# Editing a minibinder against the UPF0102 protein DCQ12_06015

The target is DCQ12_06015, a UPF0102 protein from Candidatus Cloacimonadota, or possibly one domain of it.

Target sequence: MDKNSPYQLSRLGEELAAKYLVSKGYTLLSKNFRTKNGEIDIIVHNDTHLVFVEVKTRRFHSIDAALQTITRRKRYHITQAALVYINQSPNFVKHESRFDIILVFEDKRTNTFSIKHFPDAFHPVFEYNKKR

Starting 65-residue binder: MNYGKQGKFYIRALKGQAEFIEKLIEELKKASEKDREKVLKDLEEAIDNYIKTAKKFVKFIKELQ

Predicted starting complex, target first:
């Protein structure tokens, strides 16, 4: 018996995204990495990249709408968390850092999920404008 | 000059902000007279943000000393 509350759907989407990344040859380093200034849903690496991944899970397939929820403010906080992780992790000095987005769409009609992976989806953000 | 990973983050941020400024310039070419003033204000704000990020980068470099 599956309950797909917004929280449970988000958790399932993150698990599906992690499995997807591992199936593509990435090694999982962390899930739900939290700092006081931000958080990162998934951190993975391969031979060349250290990858910080934001996951969005939705019931309706609208790529543009889902991508718009990853605001400049959100990217700022992801950037802050990524810097904390990098400073704690000397083993990745030679790796290039990258920010990815994974969109997970649930089709309740078929009880299936689809995944869209956007590698290098955004640049770090050090400033954002709240209202102005 | 190699500033480690954090320095590369600042460079990438400035690159992304420059790309956004280019996008706004293209929007200005397409803007109606009605929308032109809004696009110009967005462009000024984007340039201001670029300057602020560059100033944060300078502070980061000074902290390496």

The target's site spans a helix bearing Leu83 and Ile86, strand residues including Ser97 and Phe99, and a loop running through Pro124, Phe126 and Glu127. The binder meets it with two helices.

All structures and binding outcomes here are computed, not measured. Each candidate edits the best binder so far, called the reference, and is compared with it.

## Lys5 to Phe

Is Lys5 to Phe expected to keep, gain or lose binding?

Prediction: Likely to lose binding. Lys5, in the binder's first helix, lies against target Ile86 and Val93 and hydrogen-bonds to the backbone of Phe92 and His95. With Phe, the complex cannot be modelled reliably. A rigid ring may fit poorly where a flexible chain lay.

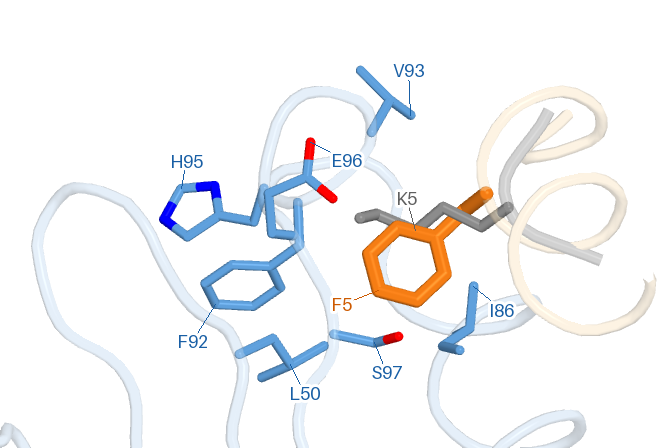
Lys5 to Phe near Ile86, Val93 and His95, with the old side chain gray, the new one orange and target residues blue. Throughout, dashed lines are the polar contacts of just the one model drawn; the text goes by what most predictions agree on, which may be fewer bonds.

## Phe9 to Tyr

Is Phe9 to Tyr likely to make the binder stickier?

Prediction: No, likely less sticky. Phe9, in the first helix, nestles among target Ala82, Leu83, Ile86, Phe99, Pro124 and Phe126. Tyr leaves the binder's placement uncertain, perhaps because this greasy pocket accommodates a hydroxyl poorly.

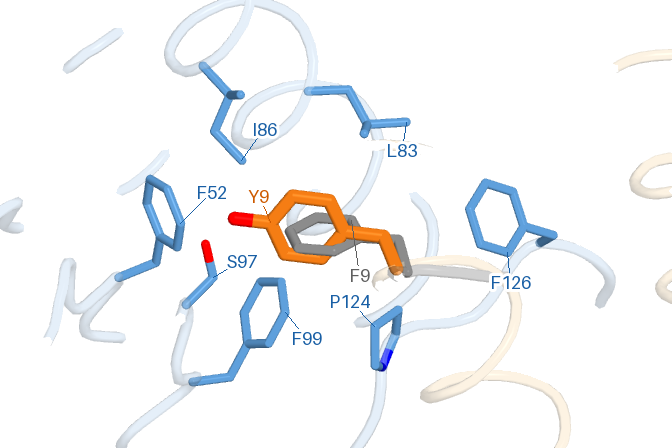
Phe9 to Tyr, overlaid on the earlier pose, near target Leu83, Phe99 and Phe126.

## Lys5 to Met

What verdict does Lys5 to Met earn?

Prediction: Favourable; binding goes up. Met gives up Lys's hydrogen bonds but rests against target Leu50, Ile86, His95 and Ser97. Uncharged like Phe yet flexible like Lys, it probably moulds to this partly hydrophobic patch. This candidate becomes the reference.

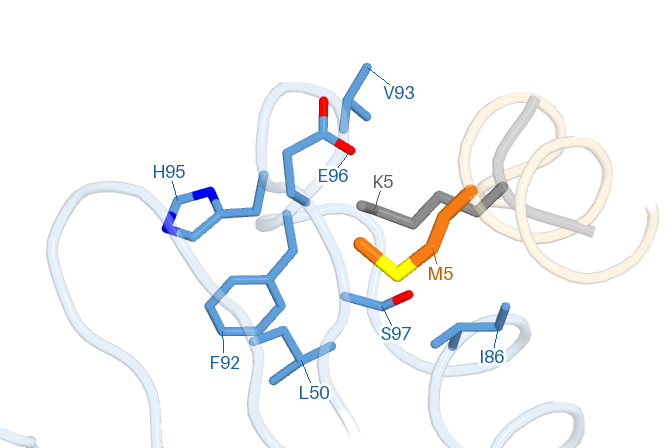
Lys5 to Met near target Leu50, Ile86, His95 and Ser97.

## Gln17 to Glu

Should Gln17 to Glu keep, gain or lose binding?

Prediction: Likely to gain a great deal. Gln17, in the first helix, only grazes target Arg72, whereas Glu forms a salt bridge with it. Binder Asn49 also settles against Arg72. Since Gln and Glu are similar in size, charge pairing is the likely cause. The edit is carried forward.

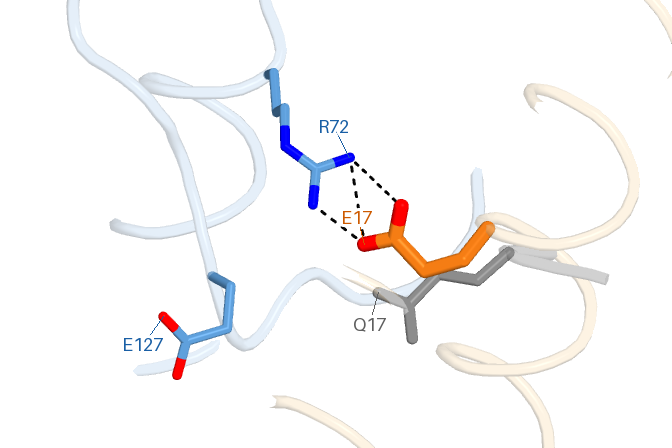
Gln17 to Glu near target Arg72 and Glu127.

## Asn2 to Phe

Does Asn2 to Phe make a stickier binder?

Prediction: No, likely unchanged. Asn2, in the binder's opening loop, hydrogen-bonds to the backbone of target Phe92, while Phe finds no lasting contact. That bond seems dispensable, and the reference stays.

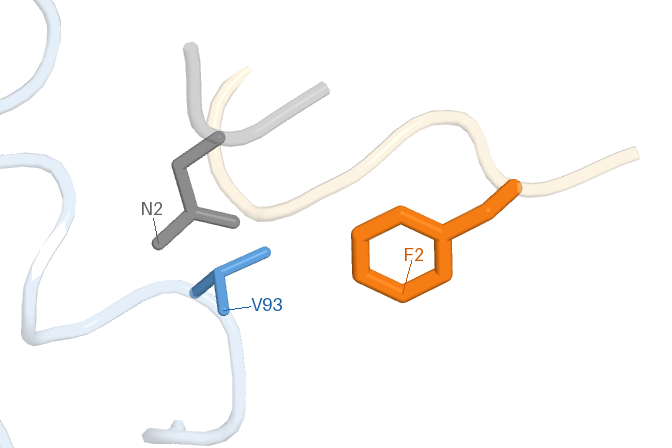
Asn2 to Phe near target Val93, with the old binder overlaid on the new pose.

## Met1 to Ser

What is the verdict on Met1 to Ser?

Prediction: Neutral; binding is flat. The binder's first residue trades a glancing contact with target Asn87 for one with Val93. Binder Asn2 loses its hydrogen bond and Glu45 gains one to target Asn129, with no net benefit. The edit is not kept.

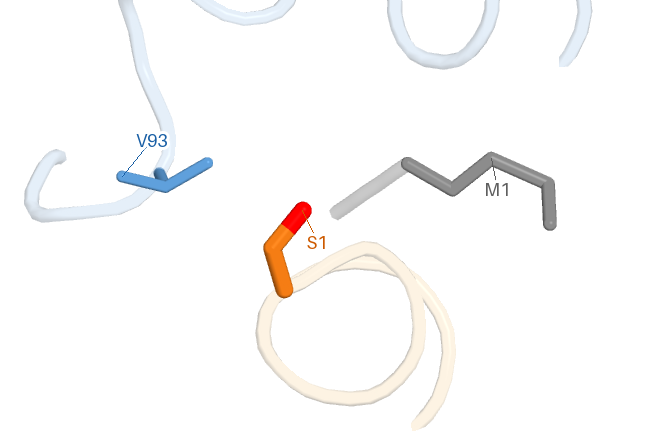
Met1 to Ser near target Val93, with the old binder overlaid on the new pose.

## Lys8 to Ala and Lys15 to Pro

Do Lys8 to Ala and Lys15 to Pro together keep, gain or lose binding?

Prediction: Likely to lose much binding. Lys8's salt bridge to target Glu96 and Lys15's contact with target His123 both vanish, as does binder Glu19's hydrogen bond to His123. Proline may also distort the first helix, but the two edits' effects cannot be separated.

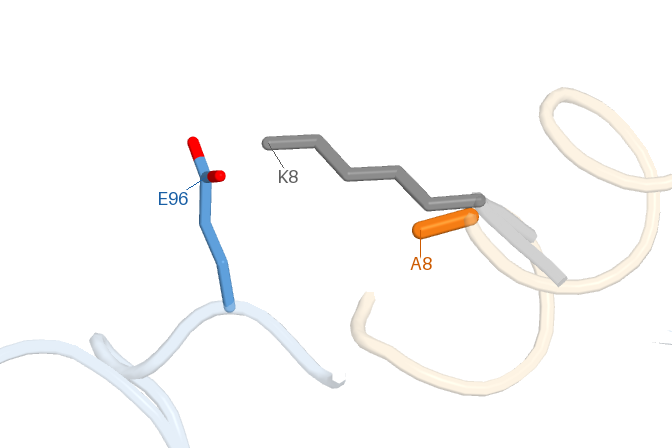
Lys8 to Ala near target Glu96.

## Tyr10 to Phe and Asn49 to Phe

Is the binder stickier with Tyr10 to Phe and Asn49 to Phe?

Prediction: Yes, likely stickier. Position 10, in the first helix, sheds a hydroxyl and still leans on target Phe126. In the second helix, Phe49 retains Asn's contacts with target Arg72 and Glu127 and also reaches Tyr128. Broader nonpolar contact may help, though neither edit is tested alone. Both join the reference.

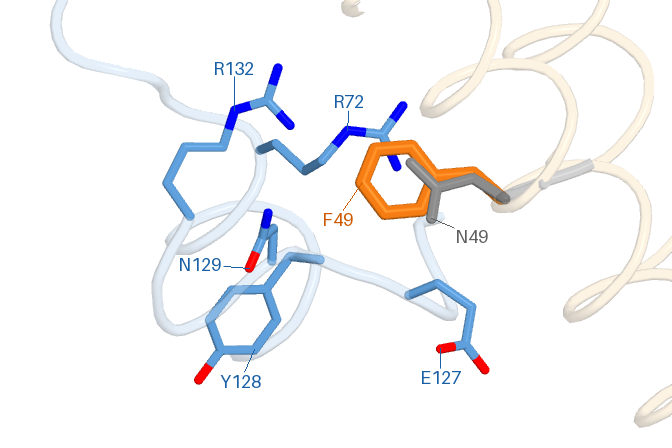
Asn49 to Phe near target Arg72, Glu127 and Tyr128.

## Gly4 to Met

How does Gly4 to Met rate?

Prediction: Neutral; binding is flat. Neither residue makes sustained contact with the target from this spot in the first helix, so the added side chain apparently has nothing to grip. The reference stands.

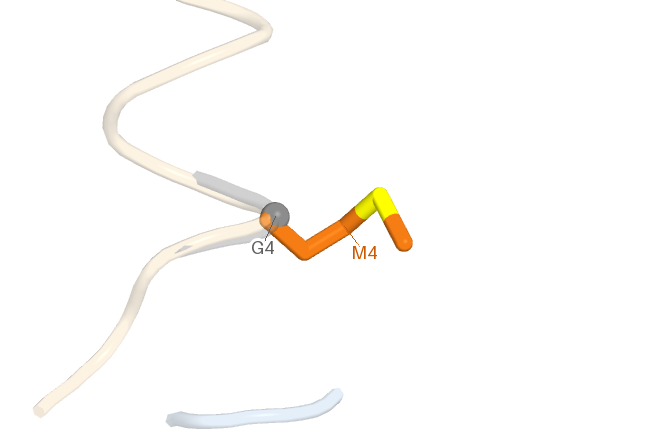
Gly4 to Met, with no target residue close enough to draw.

## Phe9 to Tyr and Gly16 to Asn

Should Phe9 to Tyr with Gly16 to Asn keep, gain or lose binding?

Prediction: Likely to lose heavily. In the reference, Phe9 fills its pocket and Gly16 just brushes target His123. The candidate has no dependable pose. Tyr9 was already unfavourable alone, making it a suspect, while Asn16's share is unknown.

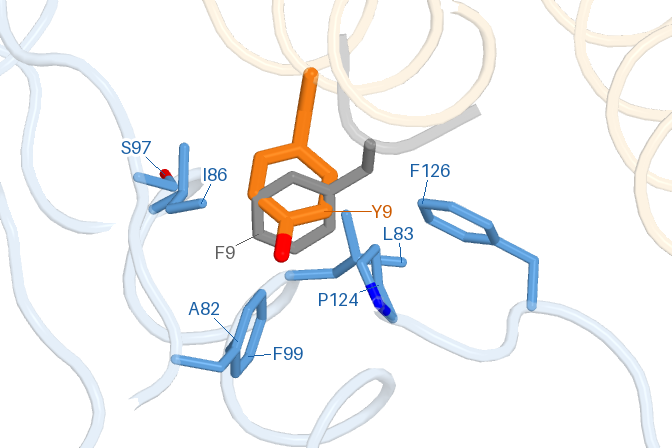
Phe9 to Tyr near target Leu83, Phe99 and Phe126.

## Lys15 to Glu

Is Lys15 to Glu likely to add stickiness?

Prediction: No, likely unchanged. Contact with target His123 becomes marginal, and binder Glu19 loses its hydrogen bond there. This suggests the earlier loss with Ala8 and Pro15 involved more than removing Lys15. The edit is set aside.

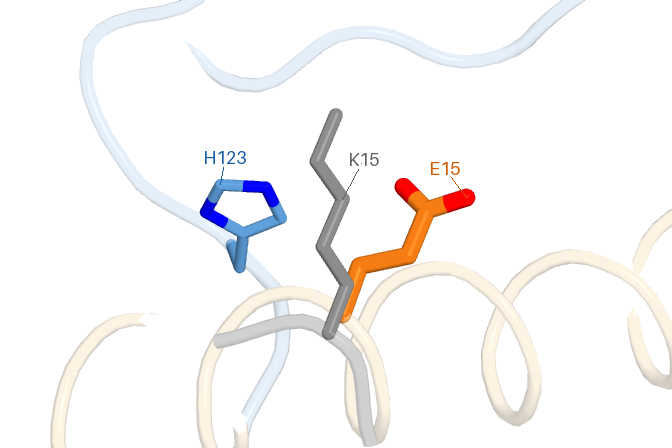
Lys15 to Glu near target His123.

## Ala13 to Ile and Lys41 to Trp

What verdict do Ala13 to Ile and Lys41 to Trp earn?

Prediction: Strongly unfavourable; binding goes far down. Ala13, in the first helix, sits against target Pro124 and Phe126, while Lys41, in the second, has no regular target partner. No convincing complex emerges. Ile may crowd the target's loop, although Trp could also contribute.

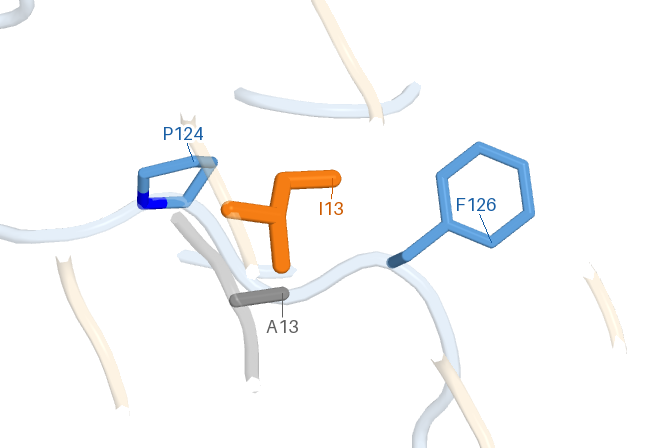
Ala13 to Ile near target Pro124 and Phe126.

## Met1 to Ser on the updated reference

With Phe10 and Phe49 present, does Met1 to Ser keep, gain or lose binding?

Prediction: Likely to keep it. Again a faint contact shifts from target Asn87 to Val93, suggesting that this end contributes little. Met1 stays.

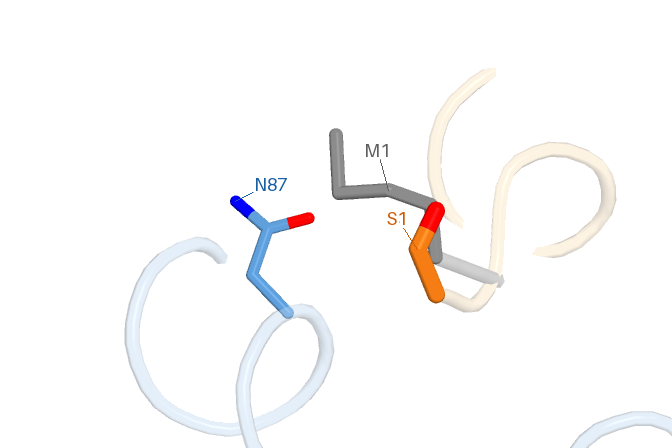
Met1 to Ser near target Asn87.

## Glu17 to Asp

Would Glu17 to Asp make the binder stickier?

Prediction: No, likely unchanged. The shorter acid still forms a salt bridge with target Arg72, although binder Ala13 loses contact with target Pro124. Charge appears to matter more than length here. Glu17 is retained.

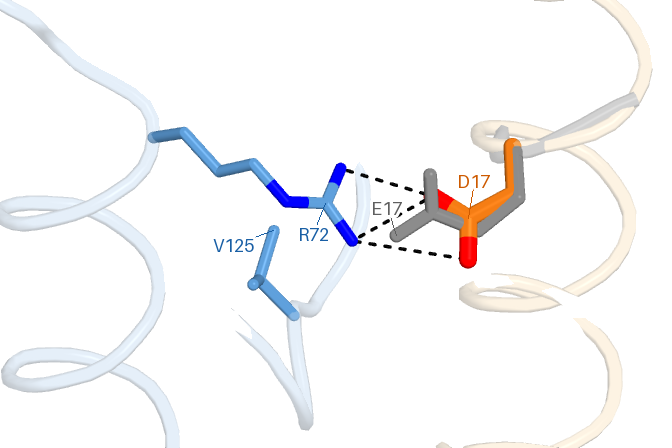
Glu17 to Asp near target Arg72 and Val125.

## Ala13 to Val

What is the verdict on Ala13 to Val?

Prediction: Strongly unfavourable; binding drops sharply. Ala's methyl fits against target Pro124 and Phe126, but Val yields no trustworthy pose. This single edit suggests there is too little room for a branched side chain, which would also explain the result with Ile.

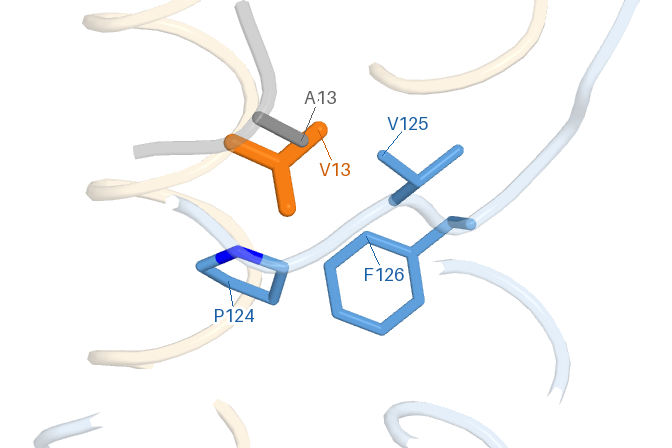
Ala13 to Val near target Pro124, Val125 and Phe126.

## Glu45 to Gln

Is Glu45 to Gln expected to keep, gain or lose binding?

Prediction: Likely to keep it. Glu45, in the second helix, hydrogen-bonds to target Asn129 and pairs with Arg132, whereas Gln only skims both. Unlike the charge at position 17, this one seems optional. The reference is unchanged.

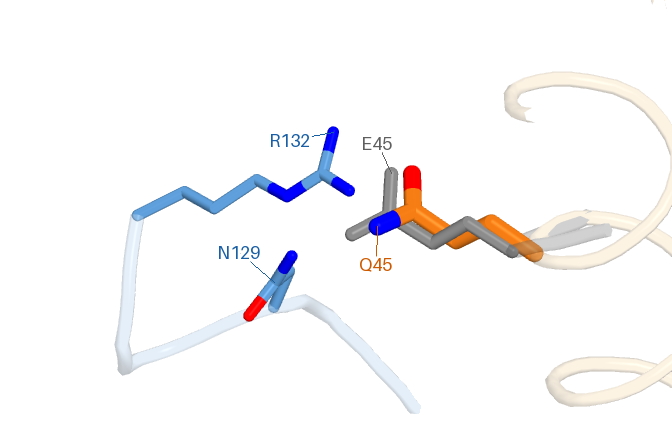
Glu45 to Gln near target Asn129 and Arg132.

## Arg12 to Leu

Does Arg12 to Leu give a stickier binder?

Prediction: No, likely unchanged. Leu preserves this first-helix position's contact with target Pro124 but loses the salt bridge to Asp120 and the hydrogen bond to Ser97's backbone. Binder Glu19's bond to target His123 also goes. The contacts do not explain why this costs so little. Arg12 remains.

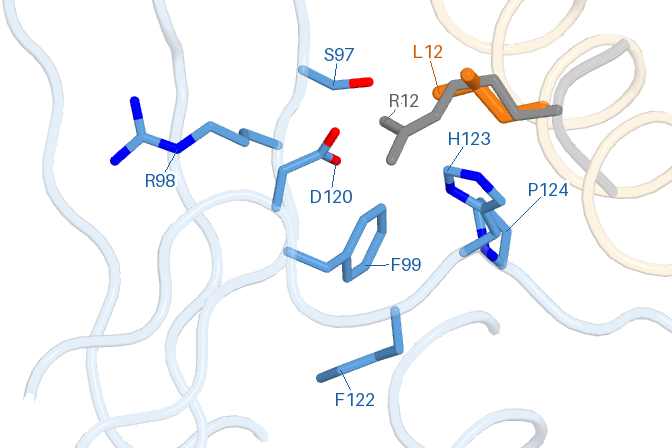
Arg12 to Leu near target Ser97, Asp120 and Pro124.

## Met1 to Ser and Phe9 to Leu

How do Met1 to Ser and Phe9 to Leu rate together?

Prediction: Neutral; binding is flat. Ser1 hydrogen-bonds to target Asn87. Leu9 holds on to target Leu83, Phe99 and Phe126 and adds Ile86, but loses Phe52, Ala82, Ser97 and Pro124. The pocket seems to accept a smaller hydrophobic residue, at least alongside Ser1. Neither edit is kept.

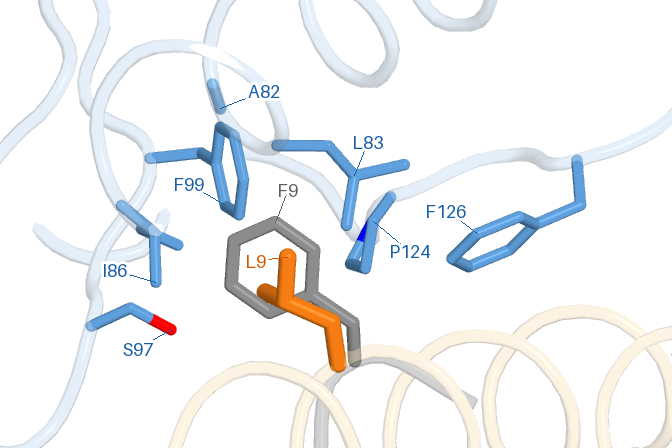
Phe9 to Leu near target Leu83, Ile86, Phe99 and Phe126.

## The final design

The best design carries Lys5 to Met, Tyr10 to Phe, Gln17 to Glu and Asn49 to Phe. It is predicted to bind far better than the starting binder, with a confidently modelled interface.

Final sequence: MNYGMQGKFFIRALKGEAEFIEKLIEELKKASEKDREKVLKDLEEAIDFYIKTAKKFVKFIKELQ

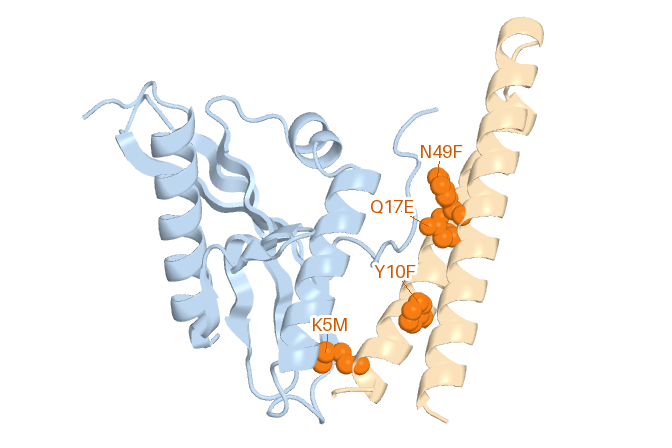
The final complex, with the target pale blue, the binder pale orange and side chains that differ from the start as orange spheres.

## What this target wants from a binder

The predictions favour a hydrophobic face on the binder's first helix: flexible Met at position 5 against target Leu50 and Ile86, Phe or perhaps Leu at 9 in the pocket by Leu83 and Phe99, and small Ala at 13 against Pro124 and Phe126. They strongly favour an acid at 17, Glu or Asp, facing target Arg72. Phe at 10 and 49, along the target's loop, is favoured as a pair.

The edits tried at binder positions 1, 2, 4, 12 and 45, and Glu at 15, make little predicted difference. The predictions argue against Phe at 5, Tyr at 9, branched side chains at 13, and the combination of Ala at 8 with Pro at 15.